# Shaping a nanobody against a Bacillaceae spore germination protein

This site on a Bacillaceae spore germination protein posed a mixed chemical problem. Greasy side chains lay among amides and charges, spread over helices, strands and loops. Covering such a surface means burying hydrophobic groups while compensating polar ones for the water they lose.

Target: MPSNKVLSIKEDLKEKIMQSEDAVFKELHTKEKYIEALYIKTNSDETVIQDYVVKPFFENATAERFLNYLQSHPKVKPFENKEQTLEELIRGVAVLFYQDFIFLF

Starting nanobody: QVQLQESGGGLVQAGGSLRLSCAASGSISSNARSGWYRQAPGKLRELVAAIYPPGTTEYADSVKGRFTISRDNAKNTVYLQMNSLKAEDTAVYYCNAWILYDDLALLYWGQGTQVTVSS

This is the structural model for those sequences.
Amino acid sequence: MPSNKVLSIKEDLKEKIMQSEDAVFKELHTKEKYIEALYIKTNSDETVIQDYVVKPFFENATAERFLNYLQSHPKVKPFENKEQTLEELIRGVAVLFYQDFIFLF
Amino acid sequence: QVQLQESGGGLVQAGGSLRLSCAASGSISSNARSGWYRQAPGKLRELVAAIYPPGTTEYADSVKGRFTISRDNAKNTVYLQMNSLKAEDTAVYYCNAWILYDDLALLYWGQGTQVTVSS
């Protein structure tokens, strides 16, 4: 389960972005882990999301291995603040909510 | 506000040892990666060592067998033990770690500590 702070930030971002018809909020689950992703479909490269988020999520069997993937990937950025994150969403970056972490990809 | 502080750098003879410390102002996330990096003048910052809970480690080829990263969660401190130091290890060393703020893990970098290895 994500932390209360992650949930709060997630809900704030969703409120601002889901006004757009093009906003997507997606959940992926296995027995071991889950991730949530928020992005603007028309601004995003769905091949990048599939290849670098969806596929690695299923390929990394454990929650620990998938976290290590996200933390070590050169194109994954850490969350800093909501304002910067909204700017990145508009530019087609996906926002990922995983455990106590928020990543931008 | 300073959230990570490196210490333990200095001038050392080749073949010598240093232990670097990276102290966090708050709780380091127990499931998150911590890392040591270095930057020599005119070069890009490079990864030296990383530790992933519960204890998986990663090292640059140039330091394997000589450097050991470790982490003391009770002290909120990440360490780099550097043995058999060479002139090529001269650099500013930086740490990063994820610190919990209201149960959100945020990534911080330290300000750096100079290591100078003389012949």

The structures and binding effects were all computed rather than measured, so they could be mistaken. Numbering is sequential along each chain and follows no antibody scheme. Every mutation was made in the nanobody, on the running best, which at first was the starting design.

## L100H and L104M

This double CDR3 mutant showed reduced predicted binding. One leucine became a more polar histidine and the other a more flexible methionine. Neither the mutant nor the starting design could be placed reliably on the target, so contacts offered no explanation. Both mutations were dropped.

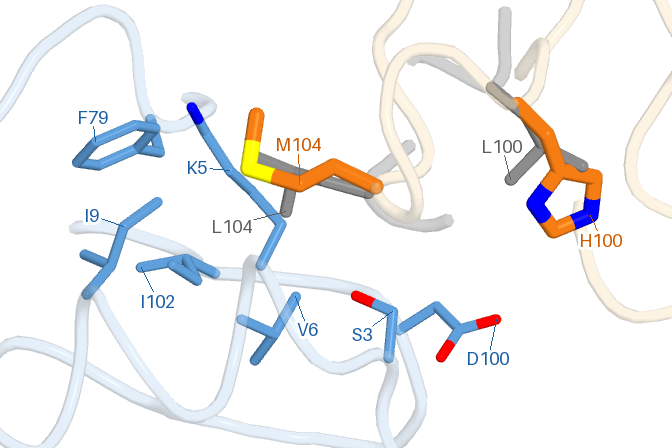
L100H and L104M, with old side chains in gray, new ones in orange, and target residues including K5, F79 and I102 in blue. Only one of the repeated predictions is pictured each time, with dashes for its possible hydrogen bonds; the text follows the consensus of the predictions, so the two can differ.

## N31S and W98L

With N31S and W98L applied, binding was expected to weaken. CDR1 traded an amide for a small hydroxyl, and CDR3 lost a broad aromatic ring. The binding geometry remained uncertain and neither change could be singled out, so the starting design stayed.

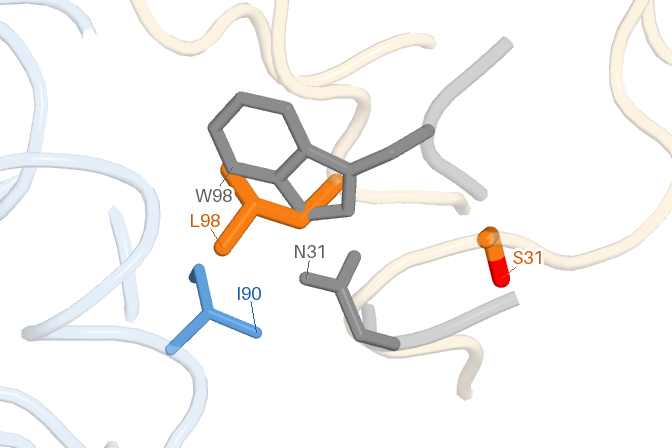
N31S and W98L with target I90, the old binder overlaid on the new pose.

## A105L

Set against the running best, A105L was predicted to be inferior and was discarded. Leucine added branched bulk to CDR3. Crowding was a possible cause, but there was no dependable pose to check it against.

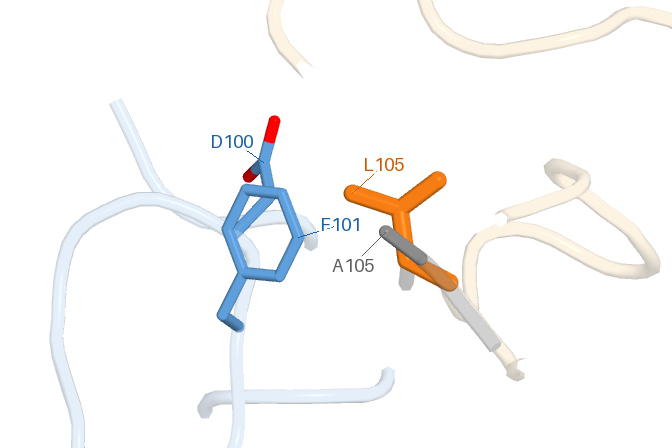
A105L with target D100 and F101.

## R33L and D102L

This mutant showed reduced binding in the prediction. It replaced a positive charge in CDR1 and a negative one in CDR3 with leucines. The added hydrophobic surface produced no well-defined complex, leaving the cause open, and neither mutation was kept.

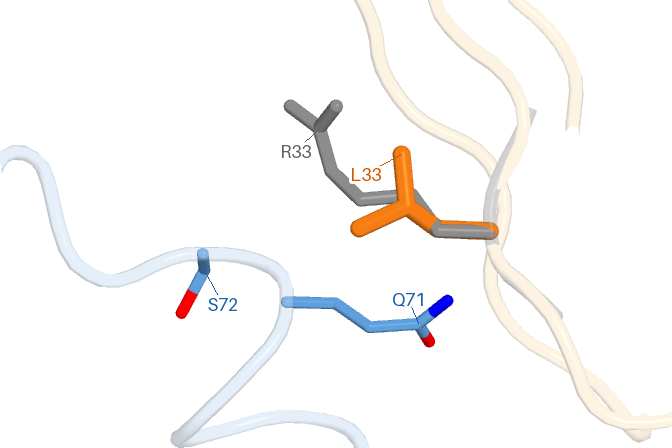
R33L with target Q71 and S72.

## D103G

When D103G was applied, predicted binding strengthened greatly. The nanobody now took up a credible pose, in which the backbone of G103 in CDR3 hydrogen-bonded to target S3.

Glycine can adopt backbone angles that other residues find costly, which may have let the loop turn against the target. Removing the carboxylate may also have avoided the cost of stripping water from a charge. This mutant became the running best.

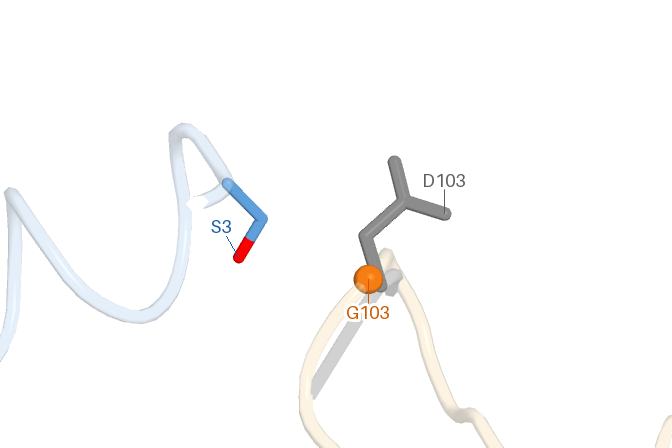
D103G with target S3.

## L107W

Compared with the new running best, L107W was computed to be far inferior and was dropped. L107 in CDR3 had rested against target P78, whereas the mutant had no reliable placement. The much larger indole probably did not fit where leucine met the proline ring.

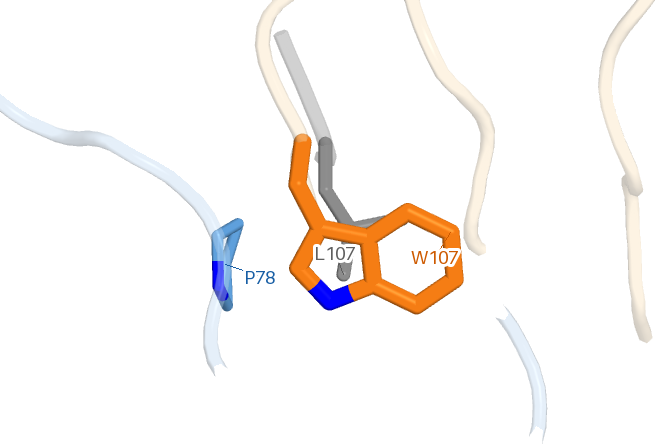
L107W with target P78.

## L106F and L107F

This mutant showed sharply reduced predicted binding. In CDR3, F106 packed against target F79, which L106 had only grazed, and F107 kept the contact with target P78. Binder L104 gained target F101, while binder L100 lost target D100.

Those contacts did not explain so large a drop, a reminder that more touching need not mean a better fit. Both leucines stayed.

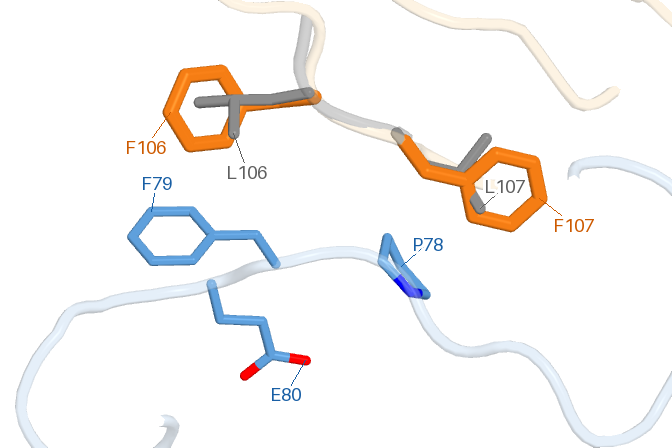
L106F and L107F with target P78, F79 and E80.

## W98D and L104I

With these CDR3 mutations, binding was expected to weaken severely. W98 had lain against target Q71, P78, F101 and F103, and L104 against target K5, F79 and I102. The mutant lost its defined pose.

Putting a carboxylate into a largely hydrophobic patch was a plausible cause, although isoleucine's branching near the backbone could also have contributed. Neither mutation went forward.

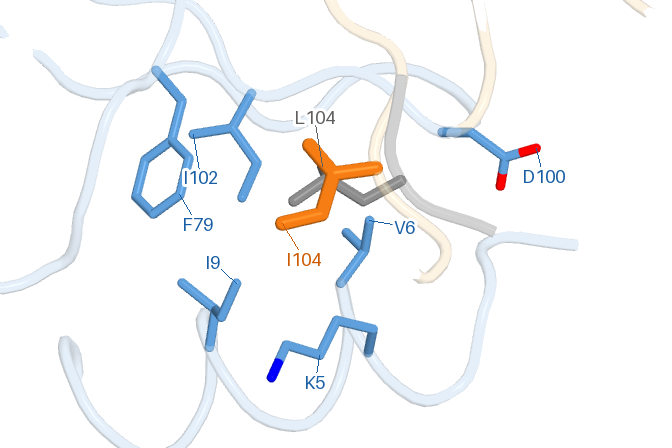
L104I with target K5, V6, I9, F79, D100 and I102.

## S29I

Against the running best, S29I was far inferior in modelled binding and was rejected. S29 in CDR1 had only brushed target F101, and with isoleucine the complex became uncertain. That light contact explained little, though the loop may have needed a small or polar residue to hold its shape.

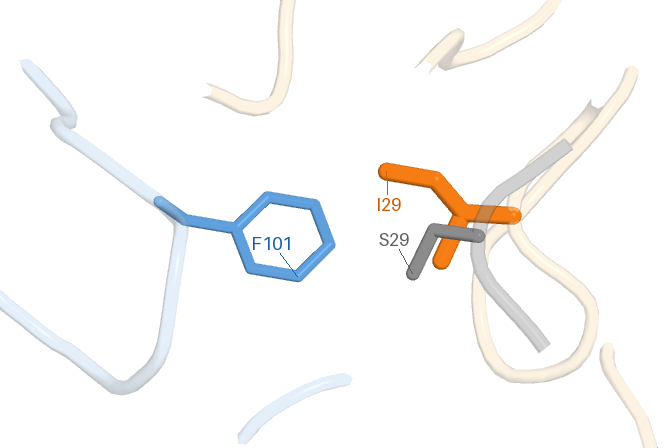
S29I with target F101.

## Y52L and A105Y

This mutant showed reduced predicted binding. In CDR2, L52 packed against target N68 as tyrosine had. In CDR3, Y105 kept alanine's backbone hydrogen bond to target D100 and its contact with target F101, and added packing against that same aspartate.

Elsewhere, binder P53 gained a backbone hydrogen bond to target N68, and binder D102 a salt bridge to target K5. Binder R33 lost its hydrogen bond to target N68, and binder L100 its packing with target D100. The net loss could not be assigned to either mutation, and both were dropped.

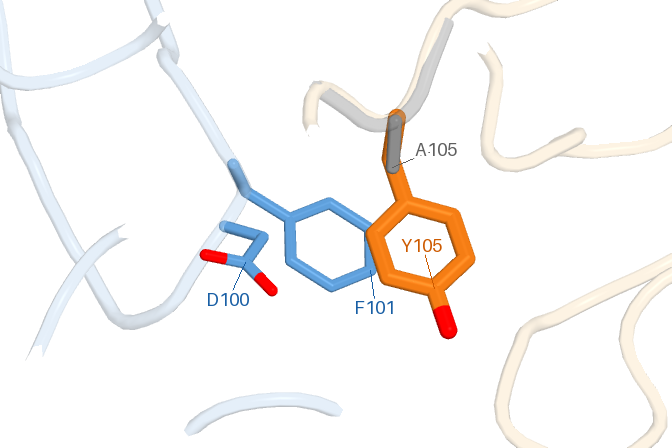
A105Y with target D100 and F101.

## R33P and G103R

Once R33P and G103R were introduced, predicted binding fell steeply. R33 in CDR1 had hydrogen-bonded to target N68, made a backbone hydrogen bond to target Q71, and packed along target Q71 and S72. G103 had bonded to target S3. No trustworthy pose survived.

Proline lacks both arginine's reach and a backbone NH, while arginine at 103 removed glycine's flexibility. Either could have been responsible, and the running best stood.

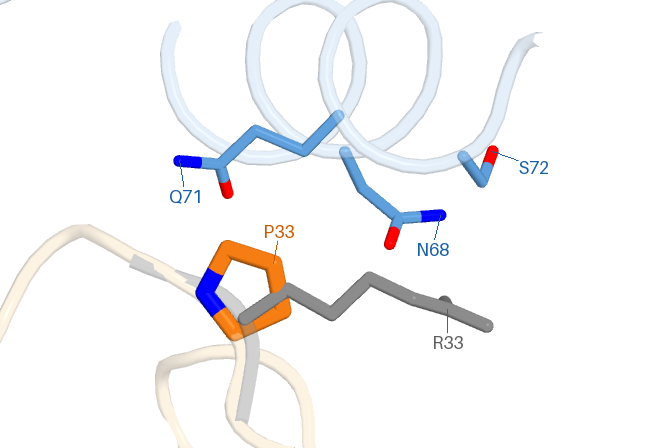
R33P with target N68, Q71 and S72, the mutant overlaid on the earlier pose.

## A105G

Set against the running best, A105G was predicted to be superior. The backbone-to-backbone hydrogen bond with target D100 persisted, while alanine's contact with target F101 disappeared.

The contacts alone did not account for the gain. Perhaps glycine let the loop make that bond with less strain, which would fit the poorer showing of the mutants carrying leucine or tyrosine here. A105G joined D103G in the running best.

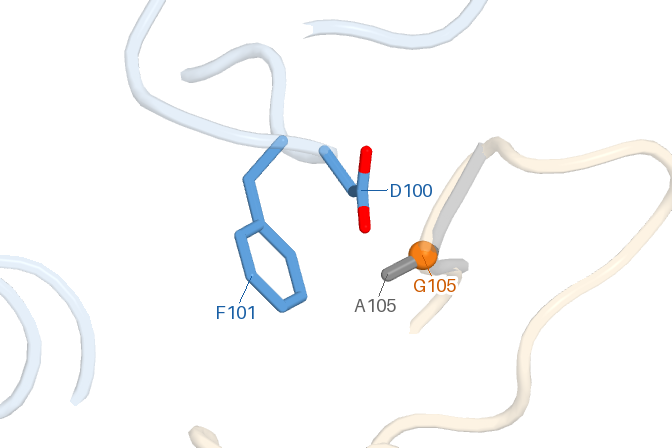
A105G with target D100 and F101.

## D102E and L106Y

This CDR3 mutant showed improved predicted binding. D102 had scarcely reached target K5, but E102, one methylene longer, formed a salt bridge with it. Y106 turned leucine's glancing contact with target F79 into packing and also hydrogen-bonded to target K5. Binder L104 picked up target V6 and F101.

Glutamate's reach and tyrosine's combination of ring and hydroxyl seemed well matched to a lysine beside an aromatic patch. Their separate contributions were unknown, and both were carried forward.

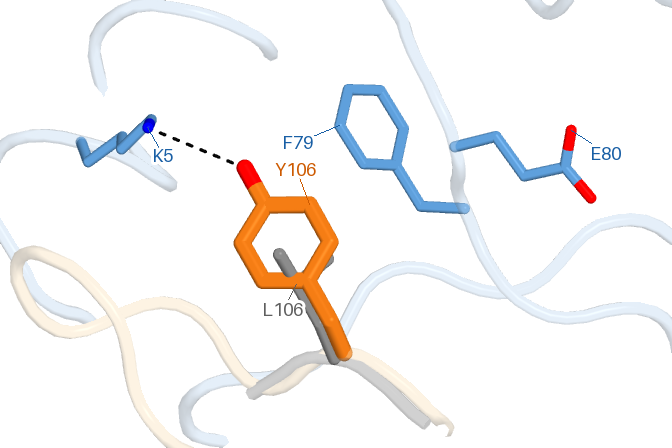
L106Y with target K5, F79 and E80.

## N31D

With N31D applied, binding was expected to weaken greatly. N31 in CDR1 had lightly touched target L67 and Q99, while D31 brushed only the leucine. Binder S29 lost its packing with target F101, and binder L104 with target V6.

Because the two side chains are similar in size, the new charge or the lost hydrogen-bond donor may have unsettled the interface. N31 was retained.

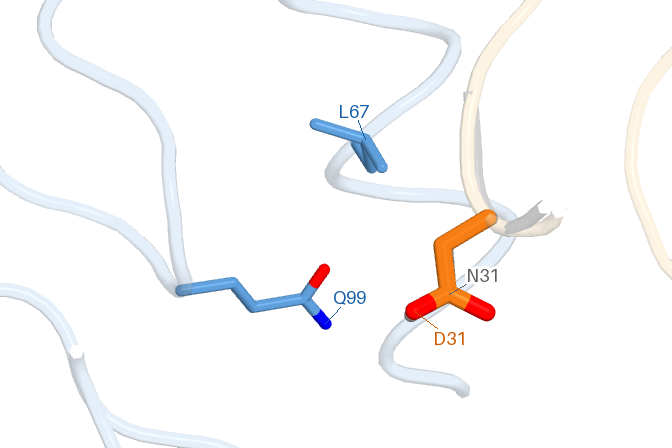
N31D with target L67 and Q99.

## W98R

Next to the running best, W98R was computed to be far inferior. The pose shifted, and R98 kept target F101 but left target P78 and F103. It formed a salt bridge with target E64, packed against target L67, and hydrogen-bonded to target N68 and Q71.

Binder R33 and Y37 gained polar contacts too, but R33 lost its backbone bond to target Q71, and binder S29 and A32 came off target F101. The new polar pairings apparently could not replace the fit around the indole, so W98 stayed.

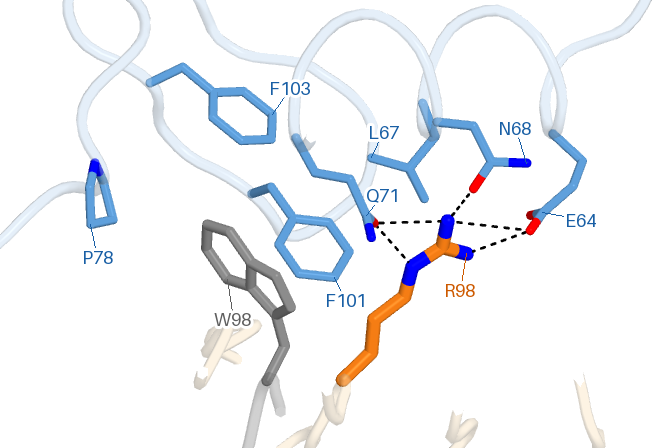
W98R with target residues including E64, N68, P78, F101 and F103.

## Y52T

The Y52T mutant showed greatly reduced predicted binding and was discarded. Y52 had packed against target N68, whereas the shorter threonine only skimmed target E64 and N68.

Binder R33, E58 and W98 gained hydrogen bonds, but CDR1 again lost its packing with target F101 and its backbone bond to target Q71. The tyrosine may have helped seat the neighbouring loop.

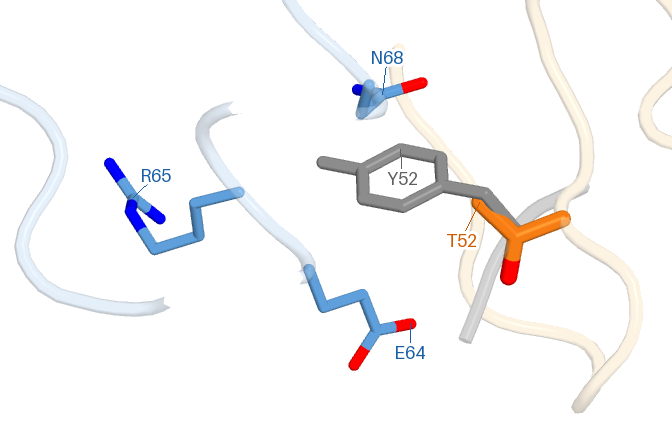
Y52T with target E64, R65 and N68.

## What the predictions favored

The best design overall carried D102E, D103G, A105G and L106Y, and was predicted to bind far better than the start.

Final nanobody: QVQLQESGGGLVQAGGSLRLSCAASGSISSNARSGWYRQAPGKLRELVAAIYPPGTTEYADSVKGRFTISRDNAKNTVYLQMNSLKAEDTAVYYCNAWILYEGLGYLYWGQGTQVTVSS

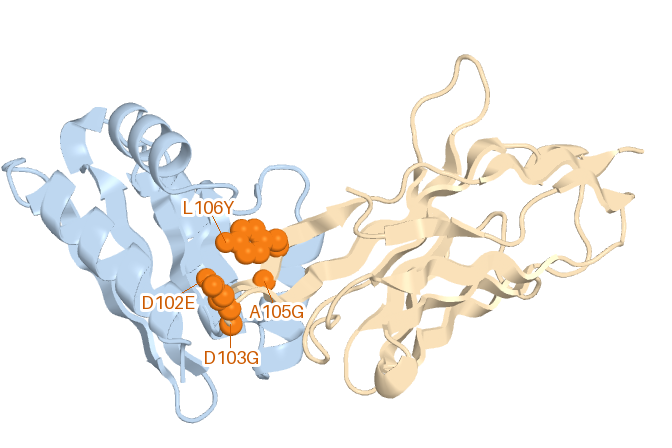
The final complex, with the target in pale blue, the nanobody in pale orange and side chains differing from the start as orange spheres.

The predictions favored a hydrophobic CDR3 core: W98 against target P78, F101 and F103, L104 among target V6, F79, F101 and I102, and L107 on target P78. They preferred glycine at binder positions 103 and 105, where the backbone bonded to target S3 and D100. They also favored E102 and Y106 as a pair, a long acid and an aromatic hydroxyl converging on target K5.

In the other loops, the preferred design kept small S29 and A32 against target F101, neutral N31 at the edge, long polar R33 along target N68, Q71 and S72, and aromatic Y52 against target N68.

Single mutations argued against arginine at binder position 98, aspartate at 31, threonine at 52, and added bulk at 29, 105 or 107. New polar contacts were favored when the hydrophobic packing stayed intact, and disfavored when they came at its expense.